# Reading the interface of a minibinder against TusE

The target is the sulfurtransferase TusE: MLIFEGKEIETDTEGYLKESSQWSEPLAVVIAENEGISLSPEHWEVVRFVRDFYLEFNTSPAIRMLVKAMANKFGEEKGNSRYLYRLFPKGPAKQATKIAGLPKPVKCI

The starting binder is a 76-residue minibinder: DPDNWPIIFVYEDPSDGEALLDGMIPREEIREFARMIKANPDAKVAIVETKNGTFDIDVRNLSAEQIADEVLRLQQ

Folding the sequences together gives this model.
Amino acid sequence: MLIFEGKEIETDTEGYLKESSQWSEPLAVVIAENEGISLSPEHWEVVRFVRDFYLEFNTSPAIRMLVKAMANKFGEEKGNSRYLYRLFPKGPAKQATKIAGLPKPVKCI
Amino acid sequence: DPDNWPIIFVYEDPSDGEALLDGMIPREEIREFARMIKANPDAKVAIVETKNGTFDIDVRNLSAEQIADEVLRLQQ
Repeated sequence: MLIFEGKEIETDTEGYLKESSQWSEPLAVVIAENEGISLSPEHWEVVRFVRDFYLEFNTSPAIRMLVKAMANKFGEEKGNSRYLYRLFPKGPAKQATKIAGLPKPVKCI
Repeated sequence: DPDNWPIIFVYEDPSDGEALLDGMIPREEIREFARMIKANPDAKVAIVETKNGTFDIDVRNLSAEQIADEVLRLQQ
């Protein structure tokens, strides 16, 4: 649970939104603050990329796929682990997905 | 310096693409991360990205201390 504009927003125990429809860019800032992150333009580029990925593939990208997809779109300077972990030290796939207001990936089996 | 911190991905099977644990780990936190690896019974391999290259560590028969020592050695 988190507080946004005086309202309680439901999250799971890991901090993922329970209702993705409640997401907004101002809410993303609050989620990021709870993760210890001040969103920069570079952070936003990744967060928006993850939202676009989800719209296209109906799933959040795991780290290997995120790295590959970022490299394909933005080049290896932004599509590499070092770049992404500098922005999201506790895990770019997890943190960017959470900040993007998207469900955590469901593992098959 | 974060540029020198290893990035570690822990897998049961790297072909799955989903890590059990992962992070960019400060030098002083490597031993704690290694303990987290051994606390996970499914952990079989750690892929360690360092300034010196990317290395695979089979963690099944190593203690947490041995894993941490190997990561620190790879970092030098």

The site on TusE includes helix residues I63, R64, S81, R82, Y85, R86 and K94, and loop residues A62, P89 to G91 and P105 to K107. Every structure and binding change here is a computational prediction, not an observation.

Each variant edits the binder and is compared with the parent sequence, the best design so far.

## 1. I7→N

Q: Binder I7, on the first strand, rests against target S81, R82 and Y85. Is I7→N predicted to be a stronger binder than the parent sequence, or a weaker one?

A: A weaker one. No reliable pose emerges, so new contacts are unknown. A small polar amide probably cannot replace isoleucine's nonpolar contact.

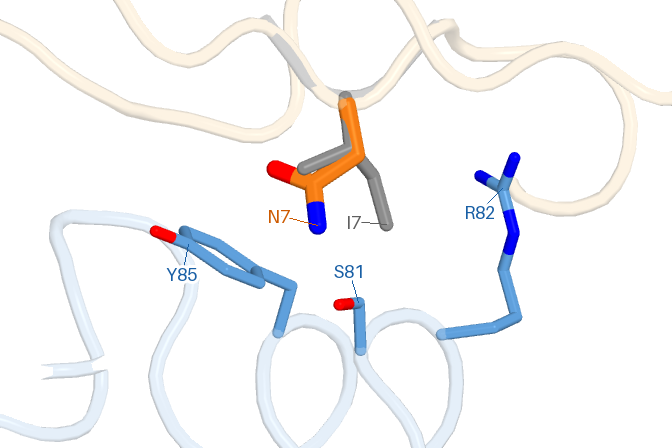
I7→N laid onto the parent's pose by target S81, R82 and Y85, with the old side chain gray, the new one orange and target residues blue. Here and below, any dashes link polar atoms that lie close in one sampled model; the discussion ignores those that don't recur across predictions.

## 2. M24→I

Q: Binder M24, on the second strand, leans on target Y85. What is the predicted verdict on M24→I?

A: Neutral, so M24 stays. Isoleucine also touches Y85, suggesting that either nonpolar side chain serves. Elsewhere, binder E49 gains a backbone hydrogen bond to target R82, while binder Y11 loses its bond to R64.

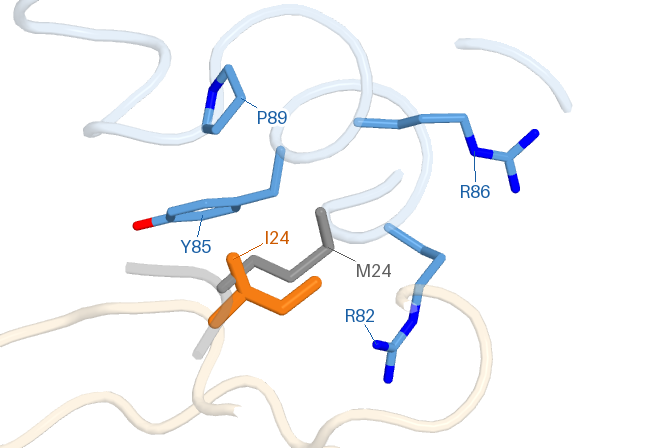
M24→I with target R82, Y85, R86 and P89.

## 3. I7→E

Q: I7→E puts a charge where isoleucine meets target S81, R82 and Y85. Is it expected to weaken or strengthen the association?

A: Weaken it, and the binder cannot be placed with confidence. Despite the nearby arginine, this spot seems to favor nonpolar contact over an opposite charge.

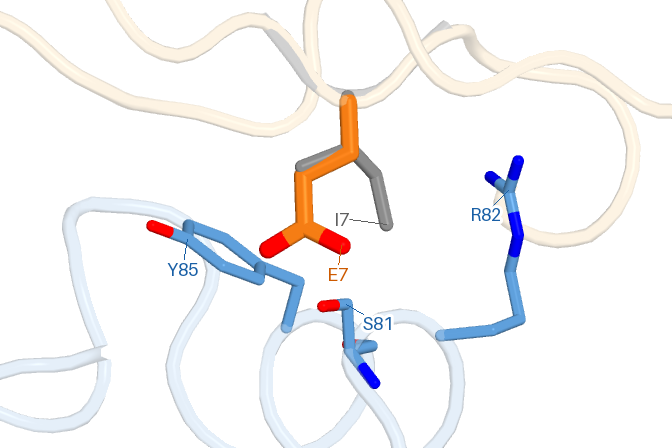
I7→E laid onto the parent's pose by target S81, R82 and Y85.

## 4. F9→H

Q: Binder F9, on the first strand, touches target I63 and Y85. Which better describes F9→H in the model: stronger or weaker?

A: Stronger, and it becomes the parent sequence. Histidine keeps a ring against Y85 and adds a hydrogen bond to it. That bond plausibly outweighs losing the I63 contact and binder Y11's bond to R64.

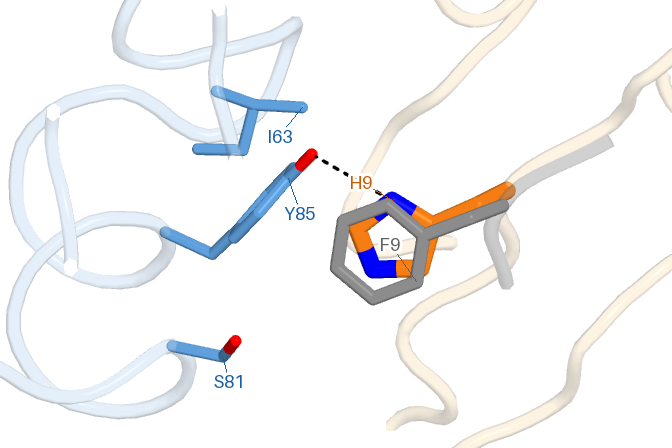
F9→H with target I63, S81 and Y85.

## 5. A19→P

Q: Binder A19, in a loop, only grazes target K94. What is the computed verdict on A19→P?

A: Highly beneficial, and it joins H9 in the parent sequence. Proline nestles against target I63, and its backbone hydrogen-bonds to K94. Neighboring binder E18 gains a salt bridge with K94 and a hydrogen bond to I63's backbone. Proline's rigidity likely holds the loop in a shape that fits.

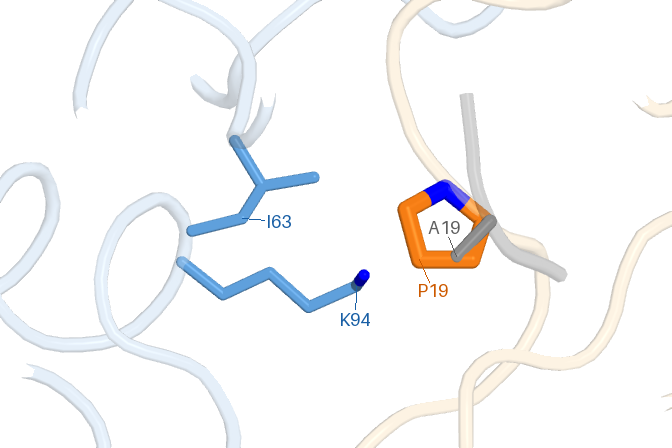
A19→P with target I63 and K94.

## 6. D22→P

Q: Binder D22, on the second strand, lies against target Y85, hydrogen-bonds to it and forms a salt bridge with K94. Should we expect D22→P to weaken or strengthen the association?

A: Weaken it greatly. Proline hardly reaches either residue, and binder P19 and M24 lose backbone bonds to target K94 and P89, though other contacts appear. With neither a carboxylate nor a backbone NH, proline probably removes an anchor and distorts the strand.

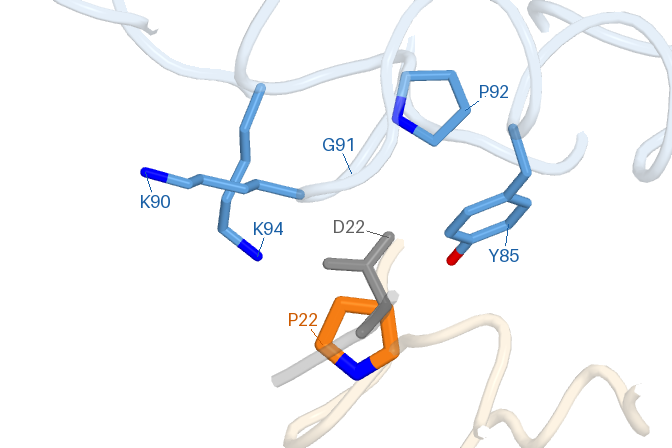
D22→P with target Y85, K90, G91, P92 and K94.

## 7. E18→Y

Q: Binder loop residue E18 touches target P105, forms a salt bridge with K94 and hydrogen-bonds to I63's backbone. Is E18→Y modelled as a stronger binder or a weaker one?

A: A weaker one. Tyrosine spreads over target A62, P105, V106 and K107 and bonds to V106's backbone. This broad contact apparently cannot repay the loss of glutamate's links to K94 and I63.

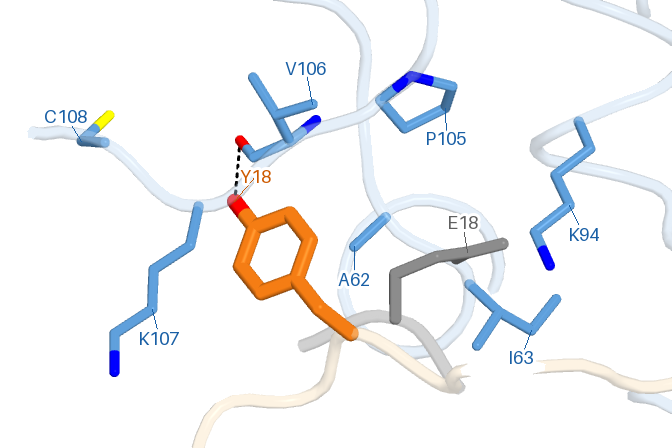
E18→Y with target A62, I63, K94 and P105 to K107.

## 8. D3→Y

Q: Binder D3, in the N-terminal loop, forms a salt bridge with target R86. What verdict is predicted for D3→Y?

A: Neutral, so D3 stays. Tyrosine lies against R86 instead, and a few contacts shift elsewhere. The salt bridge seems replaceable.

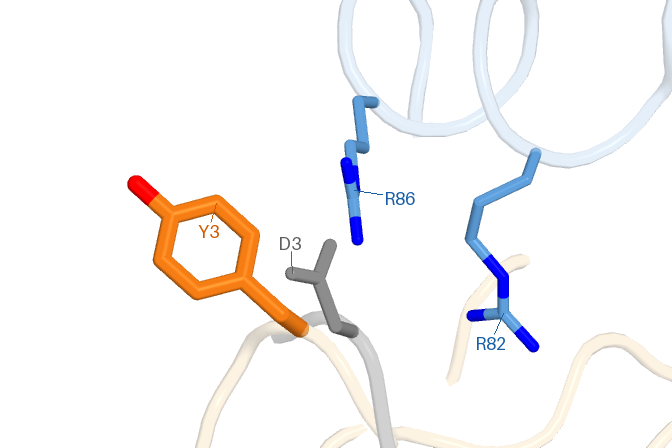
D3→Y with target R82 and R86.

## 9. I7→Q

Q: Binder I7 still contacts target S81, R82 and Y85. Does I7→Q weaken or strengthen the predicted association?

A: It weakens it greatly, leaving no trustworthy pose. Asparagine, glutamate and glutamine differ in length and charge but are all polar, which points to a need for a hydrophobic side chain.

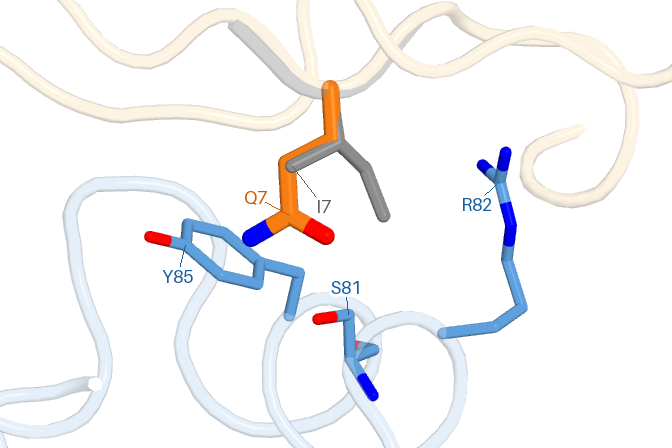
I7→Q laid onto the parent's pose by target S81, R82 and Y85.

## 10. G23→Y

Q: Binder G23, on the second strand, just brushes target Y85, P89 and K90. Is G23→Y computed to bind more strongly or more weakly?

A: More strongly, and the edit is carried forward. The ring rests on K90, and binder D22 gains a backbone-to-backbone hydrogen bond with target G91, although binder I7 leaves S81. Tyrosine probably covers lysine's hydrocarbon stretch and steadies the strand better than flexible glycine.

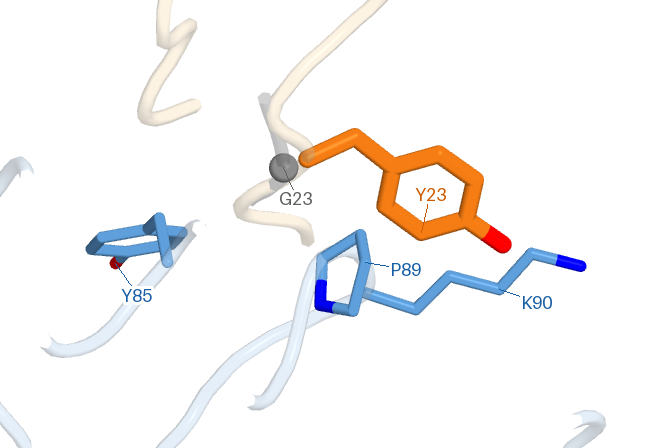
G23→Y with target Y85, P89 and K90.

## 11. E18→D

Q: Binder E18 now touches target A62 and P105, bonds to the backbones of I63 and K107, and pairs with K94's charge. What is the predicted verdict on E18→D?

A: Highly detrimental. Aspartate only skims K94, and binder H9, Y11 and E12 lose polar links to target Y85, R64 and K107, respectively. The charge is unchanged, but one carbon less seems to leave it short of its partners.

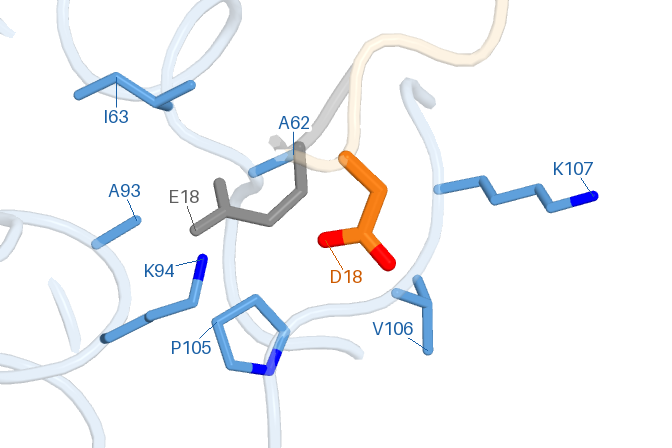
E18→D with target A62, I63, K94 and P105 to K107.

## 12. E18→M

Q: E18→M puts an uncharged chain of similar length where glutamate engages target K94, I63 and their neighbors. Is it expected to weaken or strengthen the association?

A: Weaken it greatly. Methionine touches P105 and K107, but the K94 salt bridge and I63 bond vanish, as do binder Y11's and P14's bonds to R64. Together, the variants here suggest that both reach and a carboxylate are needed.

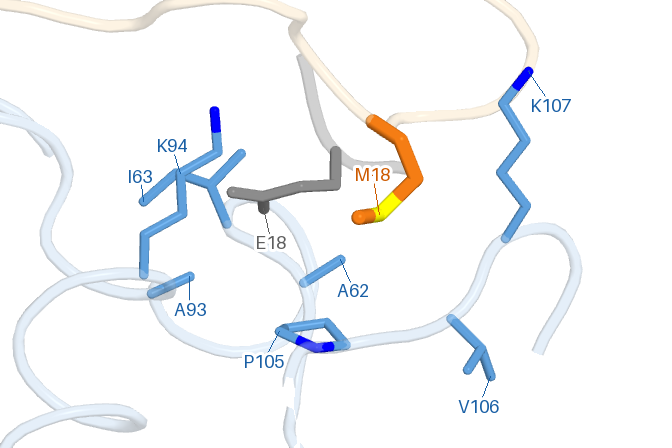
E18→M with target A62, I63, K94 and P105 to K107.

## 13. P2→Q

Q: Binder loop residue P2 touches target R86 and bonds to R82 through its backbone. Is P2→Q predicted to be stronger or weaker?

A: Neither; it binds about equally in the model, and P2 stays. The backbone bond survives, and the lost R86 contact appears to matter little.

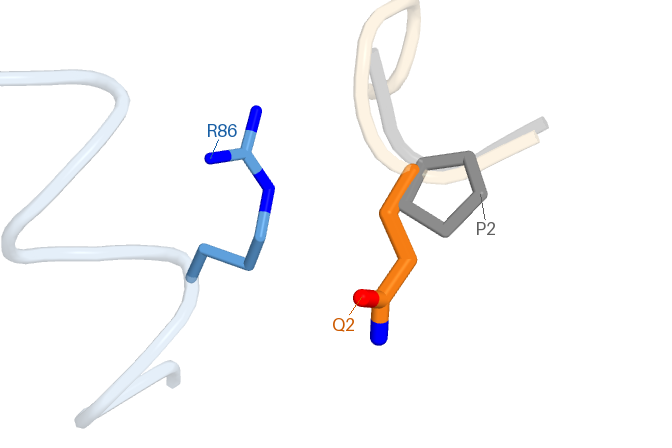
P2→Q with target R86.

## 14. D16→T

Q: Binder loop residue D16 lies against target K107 and makes a backbone hydrogen bond to R64. What is the computed verdict on D16→T?

A: Highly detrimental. Threonine still touches K107, but the R64 bond goes, and binder E18 and P19 leave target A62 and I63. Removing the charge beside K107, or adding a branched side chain, may unsettle the loop.

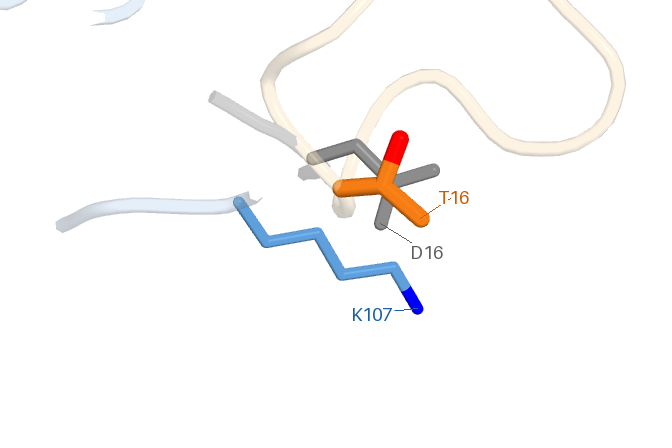
D16→T with target K107.

## 15. D3→K

Q: D3→K reverses the charge that pairs with target R86. Does the predicted association weaken or strengthen?

A: It does neither, and D3 stays. The salt bridge disappears, and binder K3 takes over from P2 in making a backbone bond to target R82. Charge seems unimportant here, perhaps because the position is exposed to water.

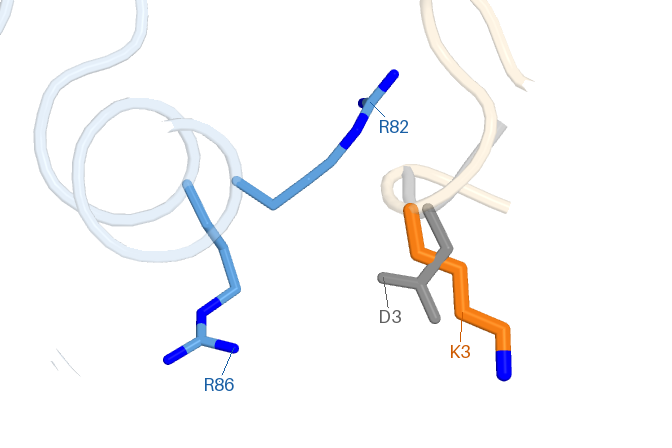
D3→K with target R82 and R86.

## 16. D16→E

Q: D16→E lengthens the acid that touches target K107 and whose backbone bonds to R64. Is the variant modelled as stronger or weaker?

A: Neither, so D16 stays. Glutamate forms a salt bridge with K107 and, like threonine, loses the R64 bond. That loss alone therefore seems not to explain threonine's result; keeping an acid may matter more.

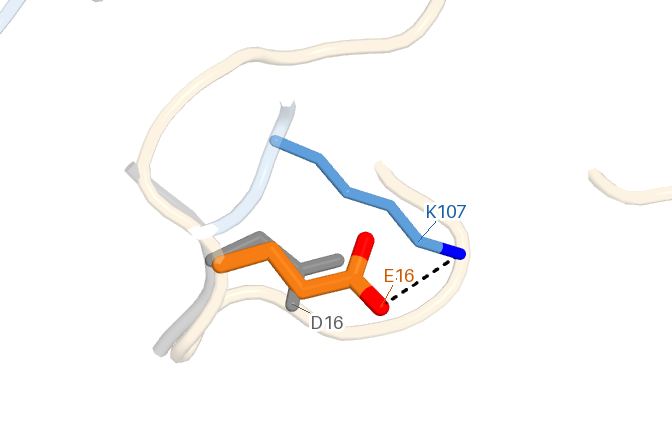
D16→E with target K107.

## What TusE wants from a binder

The best design carries F9→H + A19→P + G23→Y and is predicted, with a confident interface, to bind far better than the start: DPDNWPIIHVYEDPSDGEPLLDYMIPREEIREFARMIKANPDAKVAIVETKNGTFDIDVRNLSAEQIADEVLRLQQ

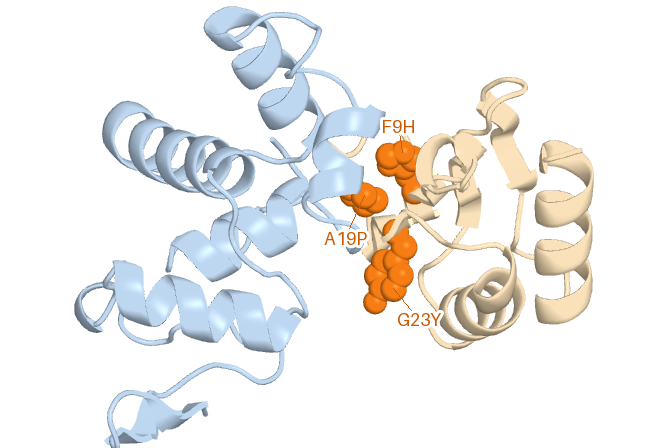
The final complex, with TusE pale blue, the binder pale orange and the changed side chains as orange spheres.

On the binder's strands, the predictions favor side chains gathered around target Y85: hydrophobic I7, a ring that can hydrogen-bond at position 9, nonpolar methionine or isoleucine at 24, and D22, which also pairs with target K94. Beside them, tyrosine at 23 suits target K90.

In the binder's loop, they favor rigid P19 against target I63, E18 reaching K94 and I63's backbone, and an acid at 16 beside K107. Binder positions 2 and 3 tolerate the changes tried.

The predictions argue against polar side chains at 7, proline at 22, threonine at 16, and shortening or neutralizing E18.